The binder covers a short loop and the adjoining stretch of helix on the starvation-inducible DNA-binding protein from Actinomycetes, and reaches an arginine in a separate loop. This surface offers exposed backbone, a proline and a small hydrophobic patch bordered by polar side chains.

The target sequence is: MPITATNQATYAIDGHVGDVLQQTLVDLLDLTLLAKQAHWNLTGPRFLPLHQQLDTLADATREHADTIAERAATIGTAPDGRSNTIAATSRLPQLDSGTLRDDTVIRRITEILSTTAAGLRQAIEATADDPITQDLLITTGHTIEQQAWLFRSQQ

The starting design, a helical minibinder of 67 residues, is: SIEREIKLLKMAIAHSKSEIKKLEDFLKKDKGKSSKKERDEAKEDLREYKSELKEYEDKLKELEALQ

A model of the two together, with the target as the first chain:
């Protein structure tokens, strides 16, 4: 049953693993939007370094979101990145609208990154049965935890 | 690229100048309505912005000389 068992494992992986990839996708897309929101509304003496760091974060999370979405498509789950889906299903804390002072941005982005990192650790644990997906989630988690450290260190 | 770095420096300089003006106006016009803590925080922010502004203007001059 080795080849048949591989096909059945792939089918089971499509159901559960696809759900994990979809949740990860919407969180990463929301993180991209939150990074840009902070980037546009930032004020304070630390403007220049934070302005640049937030744009780097947005770029990195957009790239990981694409990798996650394409993995979902590869295993037969249609990724859904529509804005109303993000709004309905993202697990991330939100930023207030309007001007954001640098100390507020550091604190809130650190919290958002920590929430994202915790979600990725759960996703990694849940996908041990698909090592290729798990590897992509580990790579994403490494980026997010490193970003969380960079922002947290400025508190 | 030097061009991108110049753009970012100009943006940061503009931000610093705008915030310096707001803080100076605040400190000049405050007639005791703000707490000492608020005034002290404004003075500290003002020092930081002025220090950054000088650093950024010096760097911009240096980069523009390379163009």
């Amino acid at each position: 049953m080795p080849i048949t068992a591989t096909n059945q494992a792939t089918y089971a992986i499509d159901g559960h693993v696809g759900d994990v990839l979809q949740q990860t996708l919407v969180d990463l897309l929301d993180l991209t939007l939150l990074a840009k929101q902070a980037h546009w509304n930032l004020t304070g003496p630390r403007f220049l370094p934070l302005h640049q760091q937030l744009d780097t974060l947005a770029d990195a999370t957009r790239e990981h979101a694409d990798t996650i979405a394409e993995r979902a498509a590869t295993i037969g789950t249609a990724p859904d990145g529509r804005s109303n889906t993000i709004a309905a299903t993202s697990r991330l804390p939100q930023l207030d609208s309007g001007t954001l002072r640098d100390d507020t941005v550091i604190r809130r982005i650190t919290e958002i990154l920590s929430t994202t990192a915790a979600g990725l650790r759960q996703a990694i644990e849940a996908t041990a049965d698909d090592p290729i997906t798990q590897d992509l989630l580990i790579t994403t988690g490494h980026t997010i935890e490193q970003q969380a450290w960079l922002f947290r260190s400025q508190q | 690229s030097i061009e991108r770095e110049i753009k970012l420096l100009k943006m940061a300089i503009a931000h610093s100048k705008s915030e310096i003006k707001k803080l100076e106006d605040f400190l000049k016009k405050d007639k005791g309505k703000s707490s000492k803590k608020e005034r002290d925080e404004a003075k500290e922010d003002l020092r930081e912005y002025k220090s950054e502004l000088k650093e950024y203007e010096d760097k911009l001059k240096e980069l523009e000389a390379l163009q």

Nothing here is measured in a lab: the structures are predictions, and each effect is judged by how a model rates the interface.

At the start, the binder's first helix lies against target Thr43, Gly44, Phe47, Leu48, His51 and Gln52, while its second meets Gly44, Pro45, Leu48 and Arg101. Every change is made to the binder, and each trial is compared with the working design, meaning the best so far.

Trial 1, Tyr49Phe/Tyr56Phe, is predicted to be harmful. On the second helix, binder Tyr49 rests on target Gly44 and Pro45 and hydrogen-bonds to the Gly44 backbone, while binder Tyr56 lies against target Leu48. Phenylalanine keeps each ring but drops its hydroxyl, and the binder can no longer be placed with confidence. Losing the backbone bond is a plausible cause, but the two changes cannot be separated here.

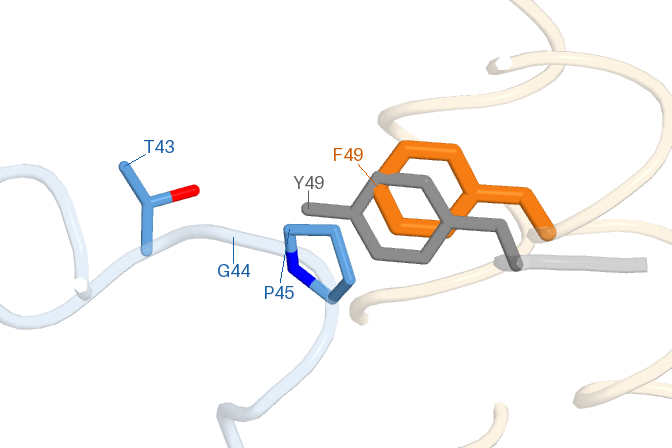
Tyr49Phe is shown beside target Thr43, Gly44 and Pro45, with the old side chain gray, the new one orange and target residues blue. Here and below, any dashes link polar atoms that lie close in one sampled model; the description keeps to bonds found in a majority of the models.

In trial 2, Met11Ile is predicted to be harmless. Methionine reaches from the first helix to target Phe47 and His51, whereas the shorter, branched isoleucine meets only Phe47. That hydrophobic contact seems sufficient, but without a gain the change is not kept.

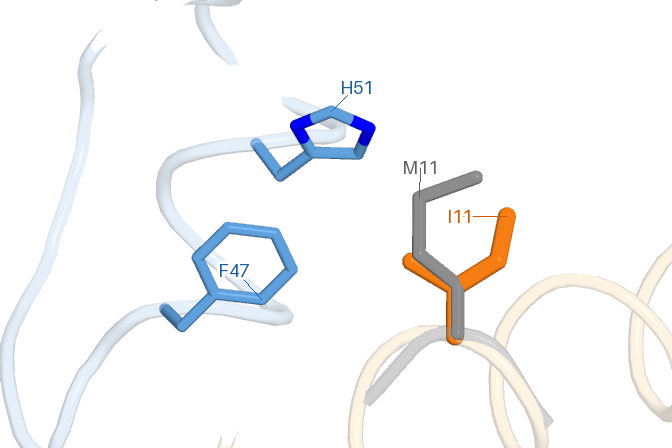
Met11Ile is shown with target Phe47 and His51.

Tyr49Met, in trial 3, comes out behind in the prediction. Methionine has neither the flat ring that covers target Gly44 and Pro45 nor a hydroxyl to offer the backbone, and no reliable arrangement of the complex emerges. Hydrophobic character alone appears inadequate here.

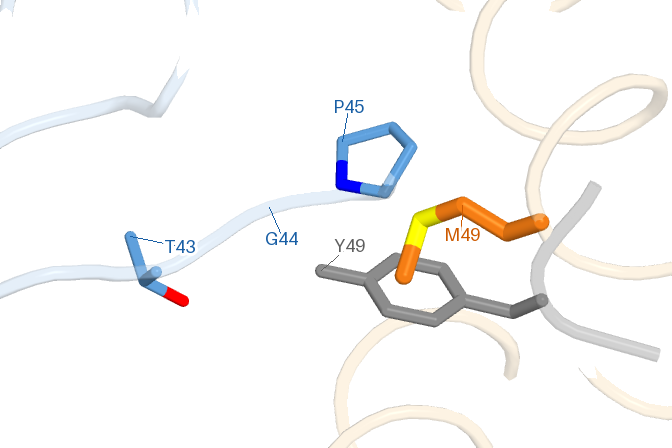
Tyr49Met is shown with target Thr43, Gly44 and Pro45.

Trial 4, Lys59Arg, leaves predicted binding about the same and is set aside. Neither side chain makes lasting contact with the target from this spot on the second helix, so exchanging one positive charge for another probably matters little.

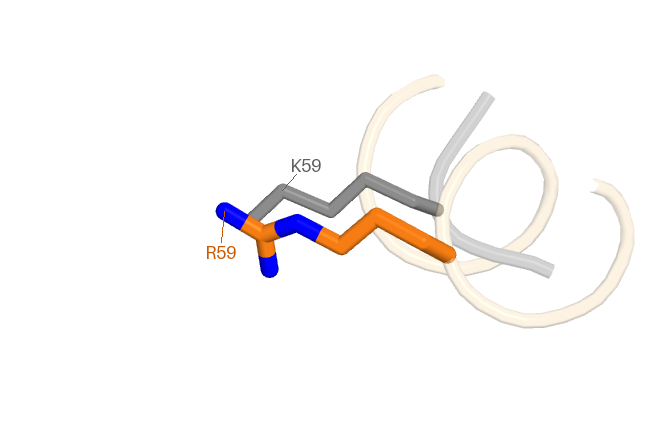
Lys59Arg is shown with no target residue near enough to draw.

Trial 5, Tyr56Val, comes out level in the prediction and is not adopted. Valine only grazes target Leu48, where tyrosine sits snugly, and binder Glu52 loses its contact with target Pro45. The large ring at position 56 therefore seems dispensable in this design.

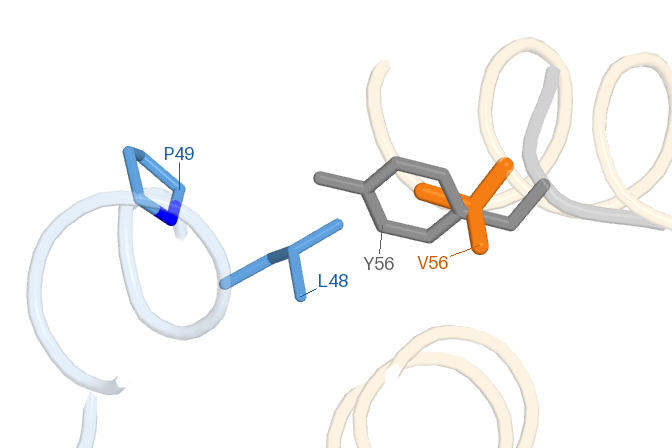
Tyr56Val is shown with target Leu48 and Pro49.

With Ala12Arg, trial 6 is expected to give a weaker binder. Alanine's methyl group tucks from the first helix against target Leu48, and with arginine the binder's placement becomes uncertain. A long, charged side chain probably cannot fit where the helix runs so close to a hydrophobic surface.

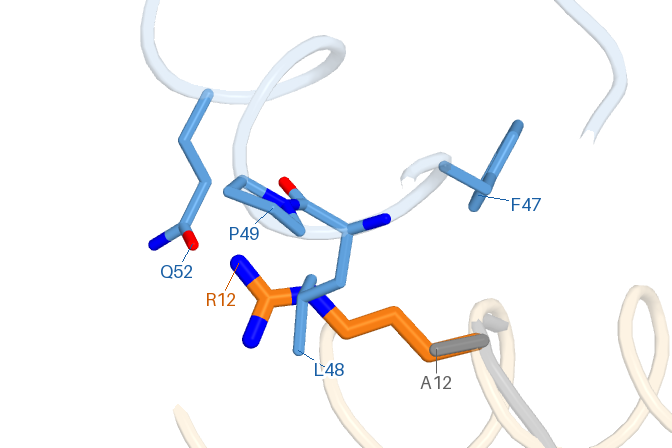
Ala12Arg, laid onto the earlier design's pose, is shown with target Phe47, Leu48, Pro49 and Gln52.

In trial 7, Glu48Tyr is predicted to impair binding. The glutamate, on the second helix, leans on target Pro45, presumably through its methylene groups. Aromatic rings often pair well with proline, yet this variant finds no convincing fit. The added bulk or the lost charge may be responsible.

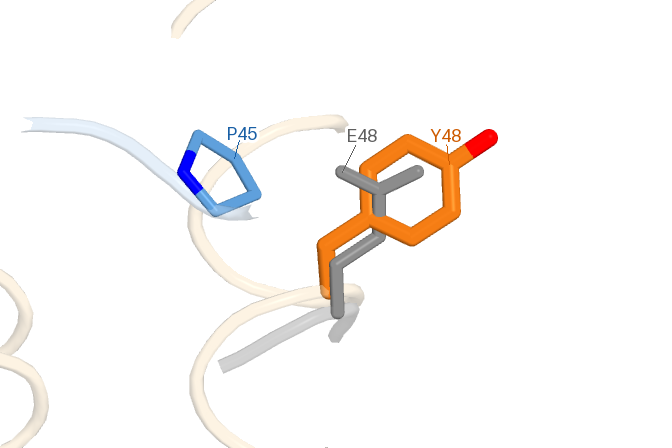
Glu48Tyr is shown with target Pro45.

The trial 8 variant, Leu9Arg/His15Val, is predicted to bind worse. On the first helix, binder Leu9 only brushes target Leu48, while binder His15 nestles against target Thr43 and Phe47 and hydrogen-bonds to the Gly44 backbone. The altered binder has no dependable placement. Valine lacks histidine's reach and polar nitrogens, and arginine brings charge near the hydrophobic patch, so either could contribute.

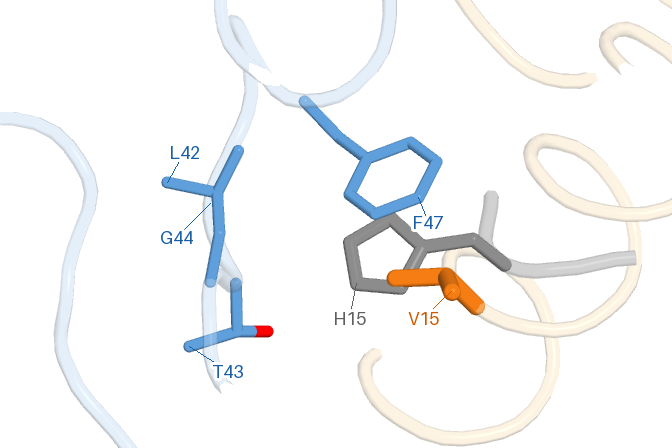
His15Val is shown with target Leu42, Thr43, Gly44 and Phe47.

Trial 9 combines Met11Ile/Glu48Gly and falls behind in the prediction. The complex is too uncertain to show what becomes of the contacts with target Phe47, His51 and Pro45. Since Met11Ile alone is tolerated, suspicion falls on glycine, which removes the side chain touching Pro45 and tends to loosen helices.

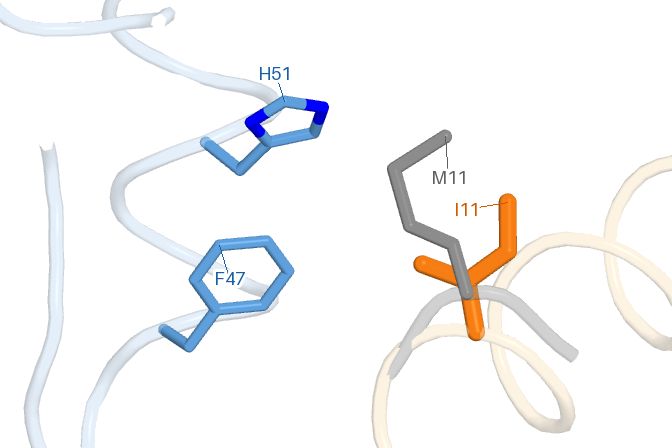
Met11Ile is shown beside target Phe47 and His51.

Tyr49Gln, in trial 10, is predicted to be harmful. Glutamine can donate a hydrogen bond, but it has no ring to lay over target Gly44 and Pro45, and the binder's position is again unresolved. Together with the methionine result, this suggests that the loop favors tyrosine's combination of shape and polarity.

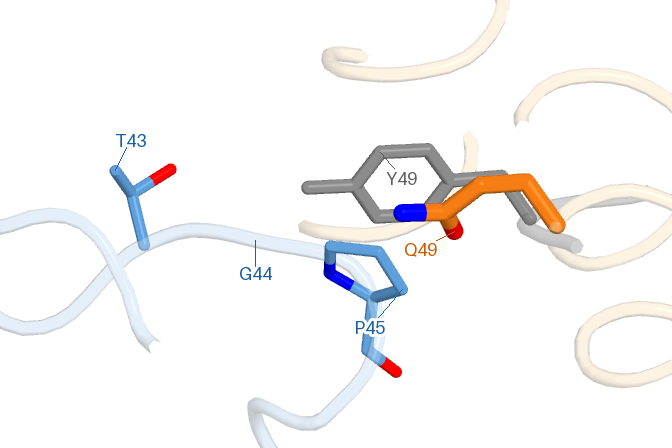
Tyr49Gln is shown with target Thr43, Gly44 and Pro45.

Trial 11, Glu41Gln, is predicted to improve binding. Glutamate at this second-helix position has no persistent target partner, whereas glutamine settles against target Arg101. Charge alone would favor glutamate beside arginine, so the benefit may come from how the neutral amide fits. This variant replaces the starting sequence as the working design.

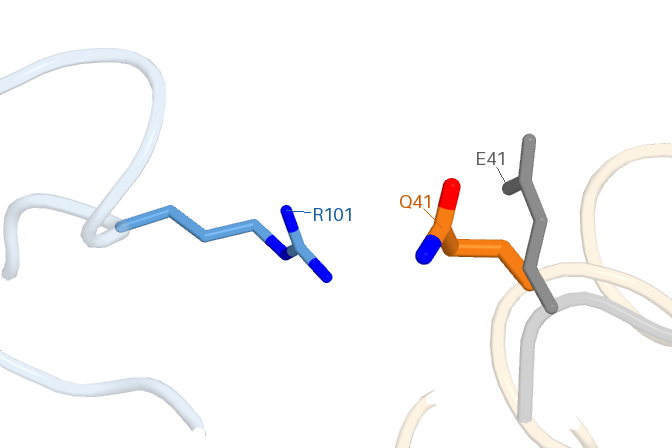
Glu41Gln is shown with target Arg101.

In trial 12, Glu48Gly comes out behind in the prediction. Glycine scarcely reaches target Pro45, on which glutamate rests. This supports the suspicion from trial 9, although lost packing and a more flexible helix both remain possible explanations.

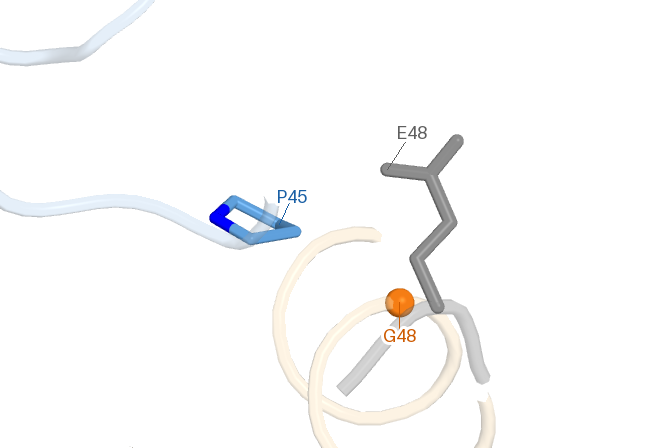
Glu48Gly is shown with target Pro45.

Trial 13 repeats Met11Ile, now alongside Gln41, and is predicted to be harmless. As before, isoleucine holds target Phe47 and gives up His51, apparently at little cost. The working design keeps methionine.

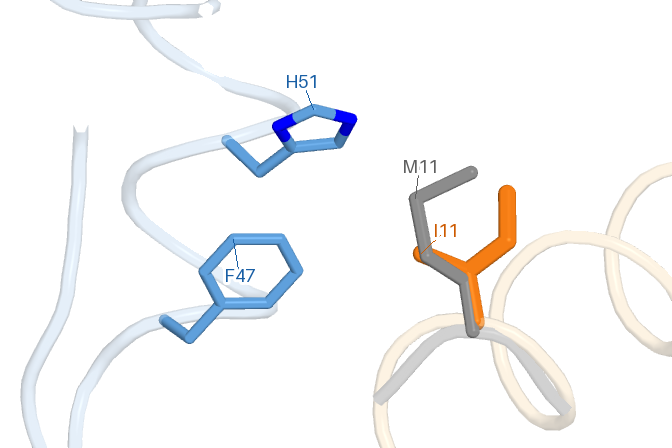
Met11Ile is shown next to target Phe47 and His51.

Leu8Asp, in trial 14, is predicted to be helpful and is carried forward. Leucine on the first helix simply lies against target Gln52, while aspartate keeps that contact and adds a hydrogen bond, which plausibly suits this polar edge better. Elsewhere, binder Arg4 gains a salt bridge to target Asp55, and target Phe47 now meets binder Ala12 instead of Met11. Some of the benefit may thus come from a small resettling of the helix.

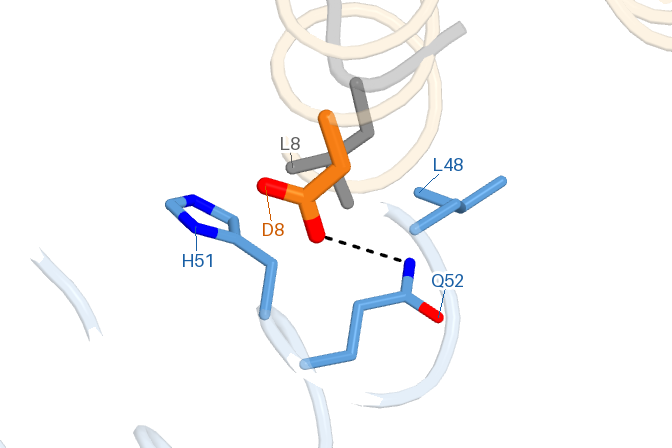
Leu8Asp is shown with target Leu48, His51 and Gln52.

Trial 15, Tyr56Phe, is expected to yield a weaker binder. The ring still sits on target Leu48, though binder Met11 loses touch with target His51. The local contacts do not explain the result, and valine's earlier tolerance argues against a simple need for the hydroxyl.

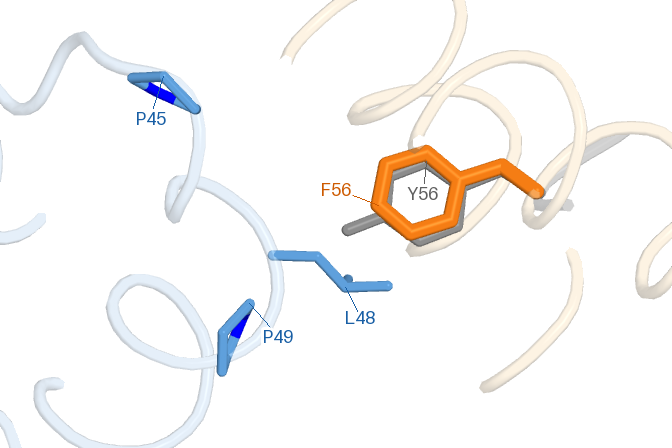
Tyr56Phe is shown with target Pro45, Leu48 and Pro49.

Trial 16, Met11Ile/Glu52Asn, comes out far ahead in the prediction and becomes the working design. Binder position 11 trades target His51 for Phe47. On the second helix, asparagine hydrogen-bonds to the backbone of target Pro45, a residue that glutamate only leans on, while binder His15 loses its bond to target Gly44. Asparagine can donate to a backbone carbonyl as a charged glutamate cannot, which makes an attractive explanation. However, it is not tested alone, and the neutral Met11Ile trials predate Asp8, so the credit belongs to the pair.

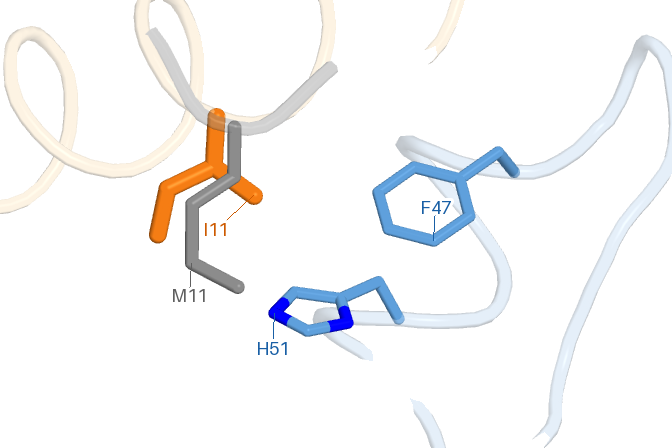
Met11Ile is shown together with target Phe47 and His51.

The best design overall carries Leu8Asp/Met11Ile/Glu41Gln/Glu52Asn. It is predicted to bind far better than the start, and its interface is modelled with confidence.

Its sequence is: SIEREIKDLKIAIAHSKSEIKKLEDFLKKDKGKSSKKERDQAKEDLREYKSNLKEYEDKLKELEALQ

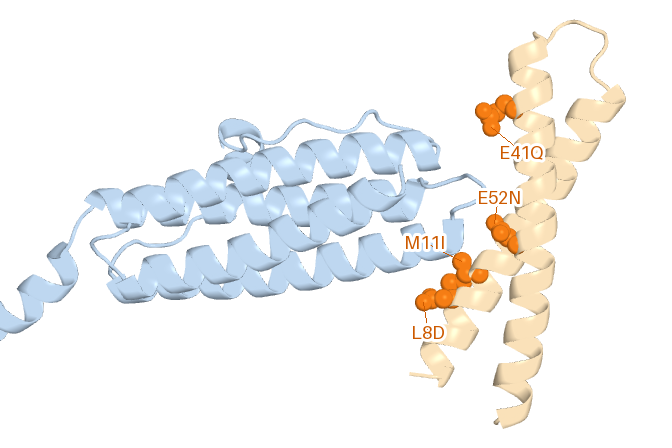
The whole final complex is shown with the target pale blue, the binder pale orange and the side chains that differ from the start as orange spheres.

The predictions favor a binder that both covers the target's Gly44 and Pro45 and hydrogen-bonds to their backbone. Binder Tyr49 does both, with Asn52 bonding and Glu48 packing alongside. Over target Phe47 and Leu48, they favor a hydrophobic side chain such as isoleucine at binder position 11 and a small one at 12, with His15 and Tyr56 retained.

At the edges, the predictions favor polar partners: binder Asp8 and Glu5 bond to target Gln52, and binder Arg4 and Asp45 form salt bridges with target Asp55 and Arg101, respectively. Glutamine is preferred to glutamate at binder position 41, although its Arg101 contact is not evident in the final complex. The changes to avoid, by these predictions, are replacing Tyr49, putting a large charged residue at 12, using glycine or tyrosine at 48 or phenylalanine at 56, and combining Leu9Arg with His15Val.